Interviewer: A tryptophan sits among the hydrophobic side chains of this site, on an HTH luxR-type domain-containing protein from Enterobacteriaceae.

The target sequence is: MNNSNIPCYVRSNIEEHNITAHIWVYPSLTEAECEVLELLVKGYSVTRISESRFRSVKTVSLQKHQIYRKLGIRNDITFWLDLSLSSRVKMKFTYKEGTVKESPLSCLNNESNIAHNISCKNP

The starting minibinder, 65 residues long, is: MKEEYKKRFEELAKEIKKRSKSEALAMILVFATANKRRAKEVSSKEDKKEIKEILEFFEKLLKAQ

Backbone model:
């Protein structure tokens, strides 16, 4: 099978905010790597991913390092940075209810509340 | 935060500014949430400090929107 022109599509739902991350990866990841990437996007550790996928920590760690190598991700600290800036990755983010057409004033009010909750009050 | 990461974060901020306001907010929220979750799972004092600095960067971007 020659699928080099078709990106691997990863969809990760961020339930806390009703946001879906849409990620297209060129070249394609394996099916297992796509499943691991979906969980990495949510911020889960290798240990958590191992439990979810019923695989050893060693296996998931190797899969994570393969994903990082394929996408040019340097380490866990730079994960989102390198992923977002990678020429091999295209990303889009959508809200569940499609709020893109709503007014800027409404977004500004929600933005202020969300920022305060994230930085100051999230135990 | 390491100097090389700082330069890359400035590049990320420029990329975020190119998007619609709605999508920029979504990106920042997702990145902050993922990093906050990662911070709960790391034990290294140095890694926690780096993640805290990254969260502060996203907070600034959010307020600038």
């Amino acid at each position: 099978m020659n699928n080099s022109n078709i990106p691997c599509y990863v969809r990760s739902n961020i339930e806390e905010h009703n946001i879906t991350a849409h990620i297209w990866v060129y070249p394609s990841l394996t099916e297992a790597e796509c499943e691991v990437l979906e969980l990495l996007v949510k911020g889960y550790s290798v240990t958590r991913i191992s439990e979810s996928r019923f695989r050893s920590v060693k296996t998931v760690s190797l899969q994570k390092h393969q994903i990082y190598r394929k996408l040019g991700i340097r380490n866990d600290i730079t994960f989102w940075l390198d992923l977002s800036l990678s020429s091999r990755v295209k990303m889009k983010f959508t809200y569940k209810e499609g709020t893109v057409k709503e007014s800027p004033l409404s977004c500004l009010n929600n933005e202020s509340n969300i920022a305060h909750n994230i930085s100051c009050k999230n135990p | 935060m390491k100097e090389e990461y700082k330069k890359r974060f400035e590049e990320l901020a420029k990329e975020i500014k190119k998007r619609s306001k709605s999508e920029a907010l979504a990106m920042i929220l997702v990145f902050a949430t993922a990093n906050k979750r990662r911070a709960k799972e790391v034990s290294s004092k140095e890694d926690k400090k780096e993640i805290k600095e990254i969260l502060e960067f996203f907070e600034k971007l959010l307020k600038a929107q």

How do they meet?

Designer: That tryptophan is target W80, in a helix with L81 and L85. The binder's second helix lies across it and the target strand residues I14, I19 and F93. The first helix covers target L81 and L85, and the third reaches I77 in a target loop. All structures here are predicted, and every binding outcome is computed from them rather than measured.

Interviewer: Take R37L. In the second helix, binder R37 forms a salt bridge with target E16, hydrogen-bonds to the target K42 backbone and touches target G43 and Y44. Which way does binding move?

Designer: No change is predicted, so the start remains the incumbent, our best design so far. Leucine finds no lasting partner, which suggests the arginine's contacts add little overall.

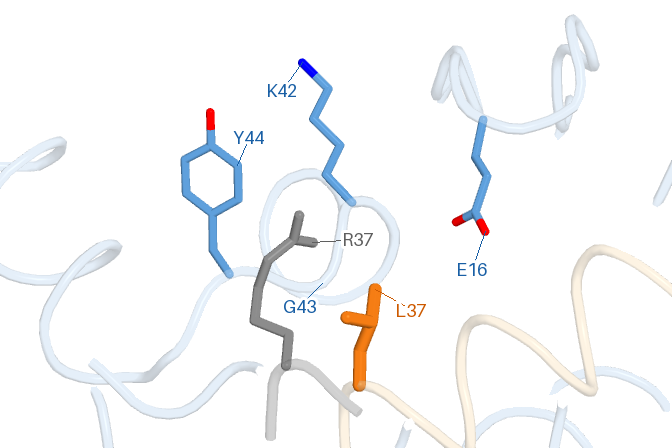
R37L beside target E16, K42, G43 and Y44, with the old side chain gray, the new one orange and target residues blue. Each close-up shows one of several predicted models, with close polar atoms joined by dashes; the text goes by what most predictions agree on, which may be fewer bonds.

Interviewer: A64K changes a third-helix alanine that stays clear of the target. How does it compare with the incumbent?

Designer: Its predicted affinity is a close match, and it is not kept. The lysine also stays clear, and contact changes elsewhere have no evident net effect.

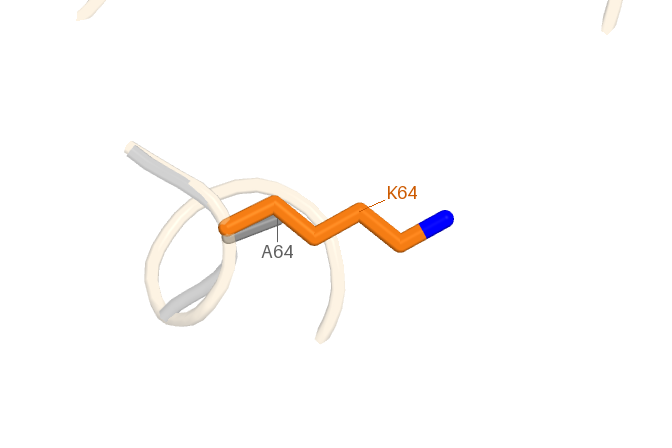
A64K, with the old binder laid onto the new pose and no target residue near enough to draw.

Interviewer: What is expected of E23A+F31Y? Binder E23 touches target F93 and hydrogen-bonds to its backbone, while binder F31 rests against target W80, M91 and F93.

Designer: Binding is likely to be severely impaired, so the incumbent stays. The variant cannot be placed reliably on the target, leaving no contacts to interpret, and the pair alone cannot tell us which edit is responsible.

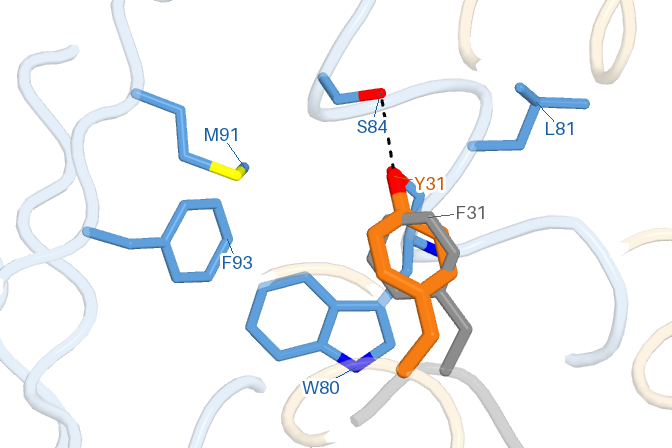
F31Y, from E23A+F31Y, with target W80, L81, S84, M91 and F93.

Interviewer: E41N removes a second-helix glutamate that touches target S45 and pairs with target R48. Does binding change?

Designer: The prediction moves in neither direction, and the edit is dropped. Asparagine holds no contact, and the binder shifts. That salt bridge appears dispensable, perhaps because water competes for such charges.

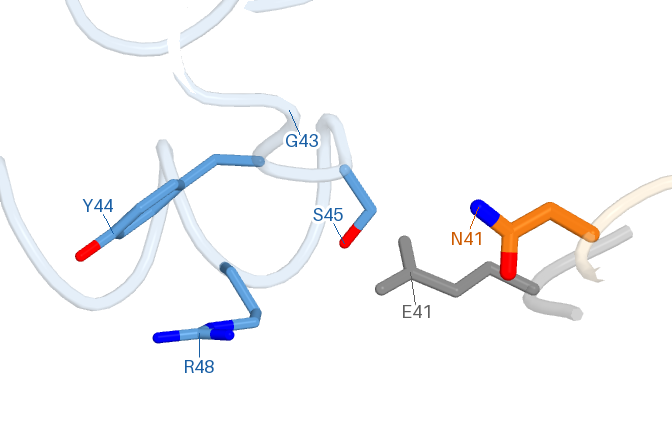
E41N with target G43, Y44, S45 and R48.

Interviewer: In F9H+K63A, the binder's first-helix phenylalanine leans on target L81, and its third-helix lysine has no regular partner. How does this variant compare?

Designer: It closely matches the incumbent in modelled affinity and is set aside. Histidine still meets target L81, so a smaller, more polar ring seems acceptable there.

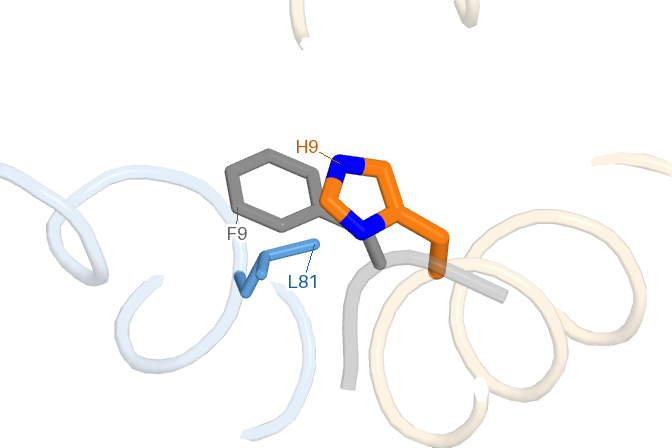
F9H beside target L81.

Interviewer: N35L replaces a second-helix asparagine that only grazes target W80. What is the expected outcome?

Designer: Likely a large improvement, and this becomes the incumbent. Leucine settles against target I77 as the pose shifts, while binder R37 leaves target K42, G43 and Y44. A polar amide is costly to bury without hydrogen bonds, so leucine plausibly suits this hydrophobic patch better.

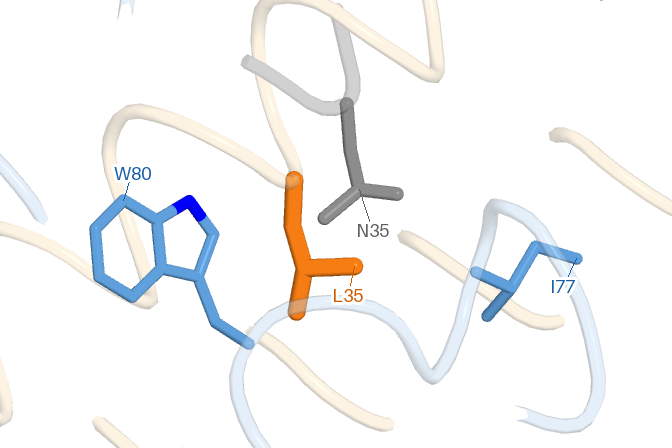
N35L with target I77 and W80.

Interviewer: Now add V30W+L55M. Binder V30 nestles among target I14, I19, W80 and F93, while binder L55, in the third helix, makes no lasting contact. Which way does binding go?

Designer: Sharply downward in the prediction, so neither edit stays. Tryptophan hydrogen-bonds to target S12 and reaches target A21, I23 and V41, and methionine meets target I114 and A115. But the binder moves, and its T33 loses a hydrogen bond to target H17. The bulky ring may disturb the fit, although its effect is not isolated.

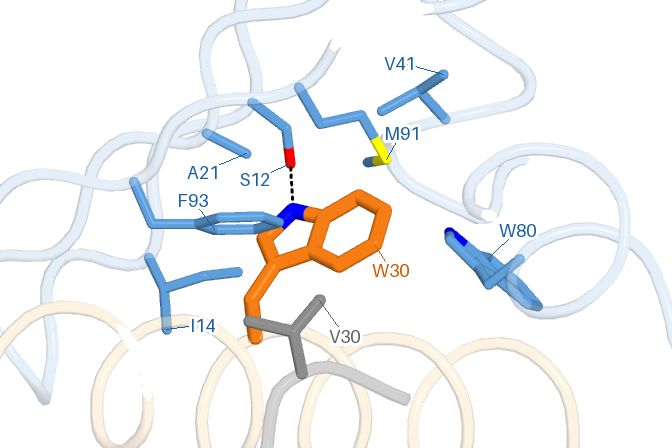
V30W among target S12, I14, A21, V41, W80, M91 and F93.

Interviewer: How does F31Y alone compare? In the incumbent, this second-helix phenylalanine touches target W80, S84 and F93.

Designer: It falls short in predicted affinity and is discarded. Tyrosine keeps target W80 and S84 but trades target F93 for M91. Its hydroxyl may be awkward in these largely nonpolar surroundings. That could have contributed to the E23A+F31Y result, without settling what E23A does.

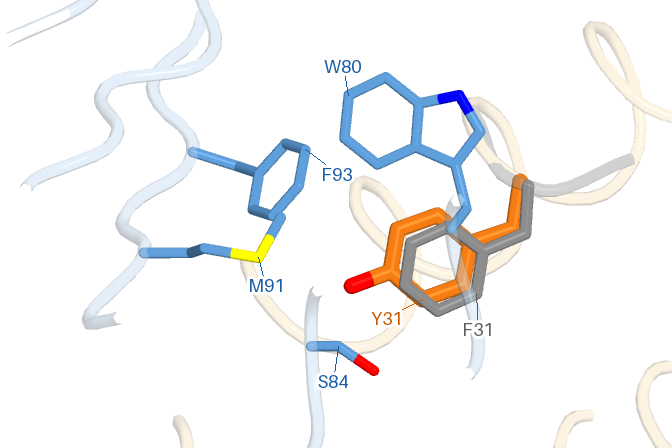
F31Y with target W80, S84, M91 and F93.

Interviewer: I51A shortens a third-helix residue lying against target I77. What should we expect?

Designer: Likely improved binding, and it joins N35L in the incumbent. Alanine still touches target I77, and binder I54 now does too, although binder R38 loses a salt bridge to target D76. The smaller side chain may let the helix settle more comfortably around the target loop.

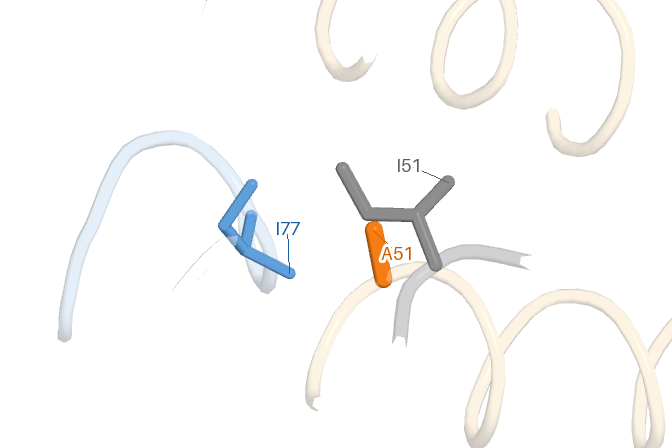
I51A beside target I77.

Interviewer: A26I enlarges a second-helix alanine that contacts target I19 and Y95. In which direction does binding move, if any?

Designer: Predicted binding deteriorates, so alanine stays. Isoleucine additionally reaches target F93, but binder S22 loses its backbone hydrogen bond to target Y95, binder E23 its packing against target F93, and binder V30 its contact with target W80. The added bulk probably props its neighbours away.

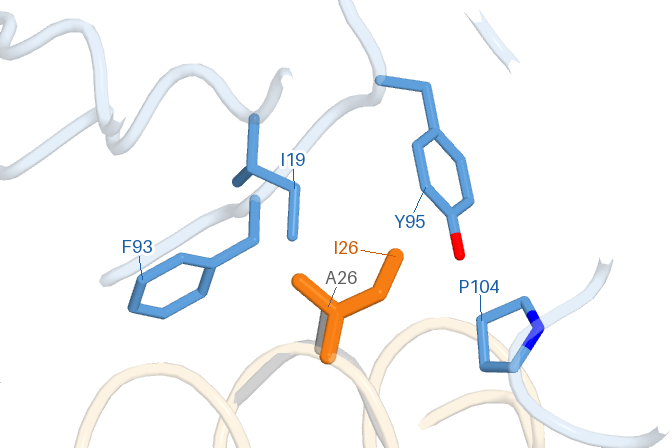
A26I with target I19, F93, Y95 and P104, the old binder laid onto the new pose.

Interviewer: How does E11F+D47W stand against the incumbent? Binder E11, in the first helix, touches target L85, and binder D47, in the third, touches target I77.

Designer: Its computed affinity falls far short, and it is dropped. Both rings keep those partners, and tryptophan adds target N75. The contacts do not explain the loss or show which edit causes it.

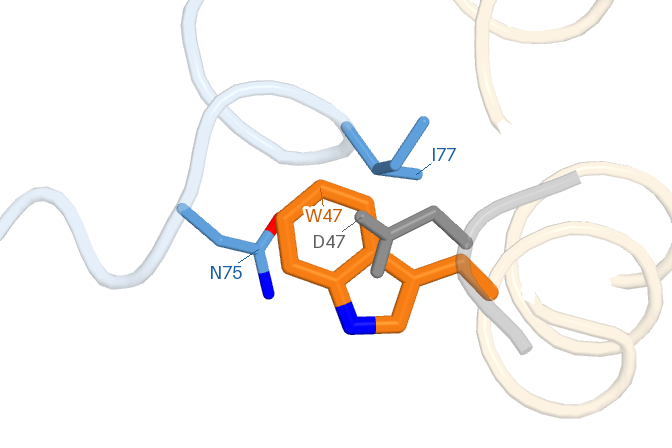
D47W with target N75 and I77.

Interviewer: E4R reverses the charge of a first-helix glutamate that forms a salt bridge with target R74. What is the forecast?

Designer: Likely comparable binding, with the incumbent unchanged. The new arginine sits near target R74, positive beside positive. Flexible side chains and surrounding water may soften the repulsion.

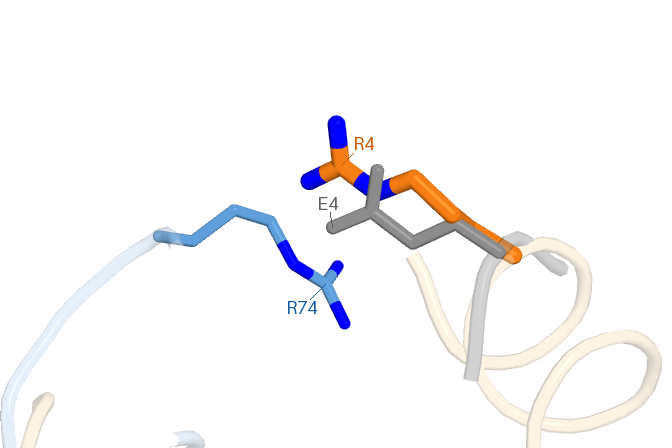
E4R beside target R74, the old binder laid onto the new pose.

Interviewer: L12G removes a first-helix side chain resting on target L81. What happens to binding?

Designer: It is predicted to deteriorate greatly, so leucine stays. Glycine only brushes target L81 and L85, and binder R8 loses target L81 as well. Lost hydrophobic packing and glycine's poor helix propensity are both plausible causes.

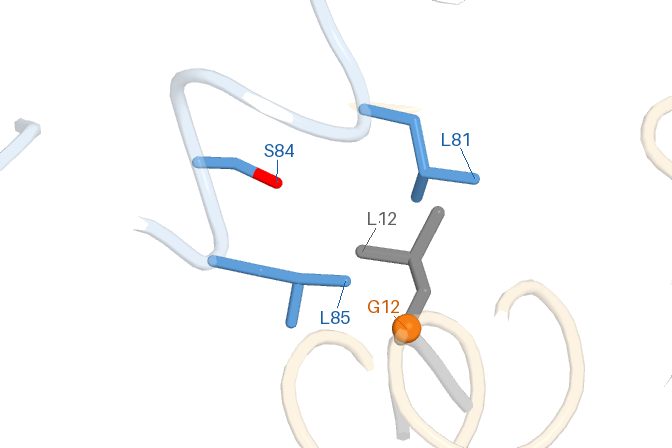
L12G with target L81, S84 and L85.

Interviewer: Consider Y5N+R38V. In the incumbent, Y5 in the first helix has no lasting partner, and R38 in the second lies against target D76. How does the pair compare?

Designer: It is predicted to outperform the incumbent, and both edits carry forward. Asparagine hydrogen-bonds to target R74, and valine touches target D76 and I77. Binder V42 also gains target I77, while binder A51 loses it. The new hydrogen bond or the rearranged nonpolar packing could be responsible; their shares cannot be separated.

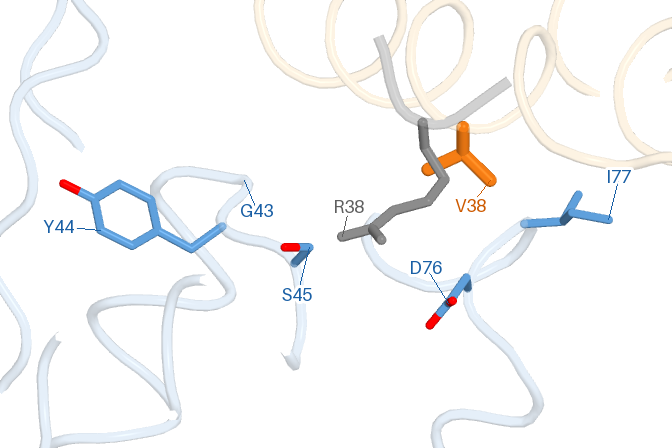
R38V with target G43, Y44, S45, D76 and I77.

Interviewer: N5V+F9W replaces that asparagine, bonded to target R74, and the binder phenylalanine on target L81. What is expected?

Designer: Likely much weaker binding, so neither is kept. Valine scarcely reaches target R74, and binder R8 stops resting against it, while tryptophan remains on target L81. Losing the hydrogen bond may hurt, as may enlarging a ring where histidine seems tolerated.

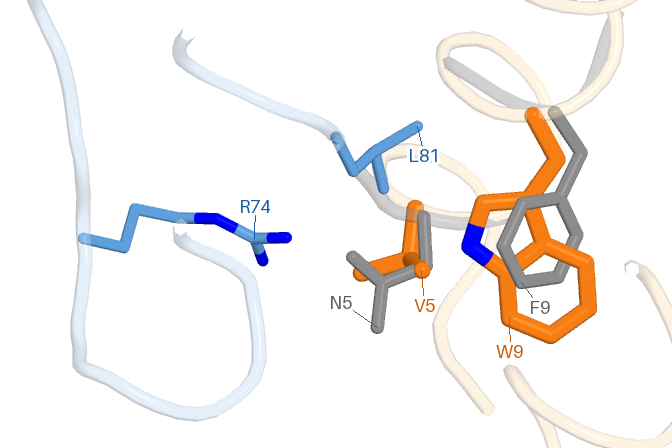
N5V+F9W with target R74 and L81, the old binder laid onto the new pose.

Interviewer: Binder L12 now touches both target L81 and L85. Which way does L12P take binding?

Designer: Downward, by prediction, and the incumbent holds. Proline keeps only target L85, the pose shifts, and binder N5 loses its hydrogen bond to target R74. Proline lacks the backbone hydrogen donor a helix uses, so, like glycine, it probably compromises both helix and packing.

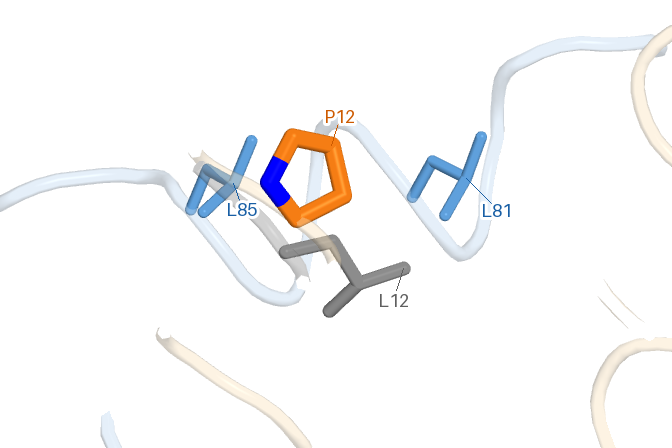
L12P with target L81 and L85, the old binder laid onto the new pose.

Interviewer: How does R8K+L29K compare? Binder R8, in the first helix, pairs with target D82 and touches target R74, L81 and L85. Binder L29, in the second, meets target H17.

Designer: Predicted affinity is closely matched, and the pair is not adopted. Binder K8 keeps the salt bridge and both target leucines, and binder K29 still meets target H17. Lysine's charge and long hydrocarbon stem seem adequate substitutes.

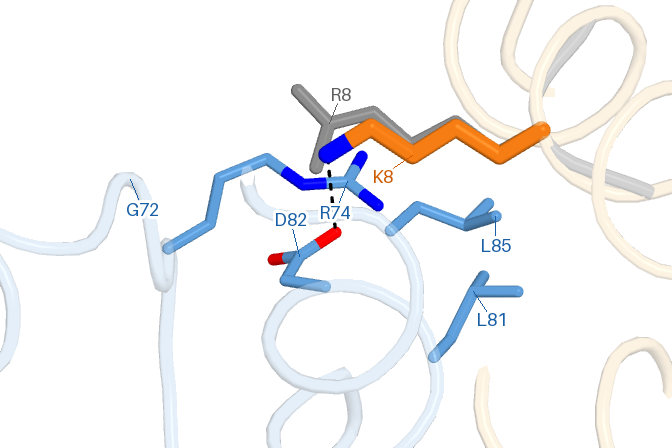
R8K with target G72, R74, L81, D82 and L85, the old binder laid onto the new pose.

Interviewer: What is the expected result of E11L, at the binder glutamate touching target L85?

Designer: Likely comparable binding, so glutamate stays. Leucine keeps the same partner, suggesting that the charge is unnecessary and extra hydrophobicity buys little. It does not tell us whether the larger phenylalanine of E11F+D47W is tolerated.

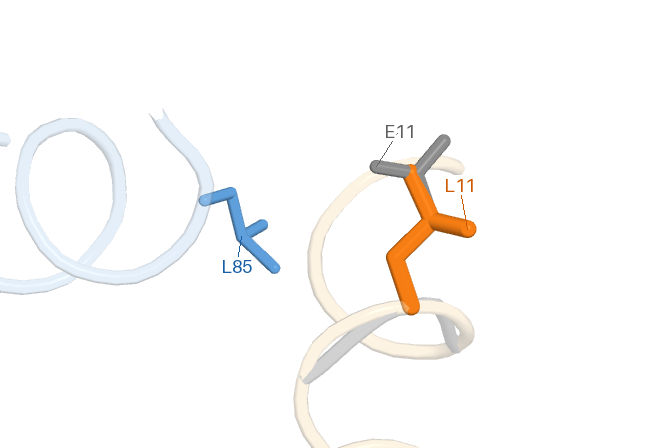
E11L beside target L85, the old binder laid onto the new pose.

Interviewer: Which design is best overall?

Designer: The one carrying Y5N+N35L+R38V+I51A. It is predicted to bind far better than the start, with a confidently modelled interface.

Its sequence is: MKEENKKRFEELAKEIKKRSKSEALAMILVFATALKRVAKEVSSKEDKKEAKEILEFFEKLLKAQ

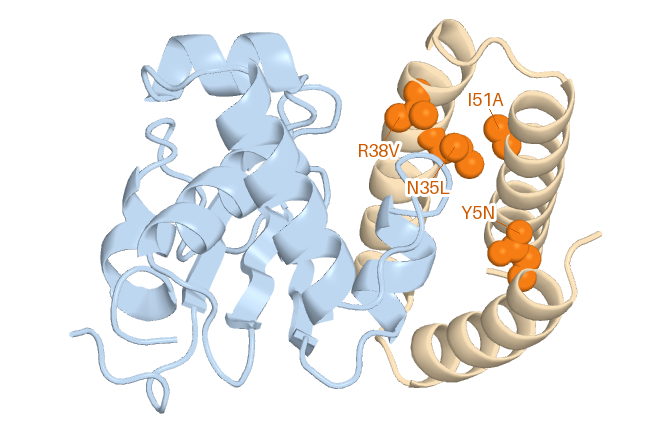
The whole final complex, with the target pale blue, the binder pale orange and the side chains that differ from the start as orange spheres.

Interviewer: What does this target want from a binder?

Designer: The predictions favor closely fitted nonpolar side chains. Around target I77, that means leucine at binder position 35 and a small alanine at 51. Valine at 38 is favored together with asparagine at 5, which hydrogen-bonds to target R74. Against target W80 and the neighbouring strands, they favor keeping binder A26 small, V30 compact and F31 free of a hydroxyl. Target L81 and L85 are best served by a helix-friendly hydrophobic residue, the leucine at binder position 12.

Binder R19, E23 and T33 supply hydrogen bonds in the final model, though none is tested alone. The salt bridges from binder positions 4, 37 and 41 appear dispensable individually.

The predictions argue against glycine or proline at binder position 12, isoleucine at 26 and tyrosine at 31. They also urge caution with big aromatic rings: variants with tryptophan at binder position 9, 30 or 47 all fare far worse, although each carries a second edit. On this surface, touching more of the target does not by itself improve predicted binding.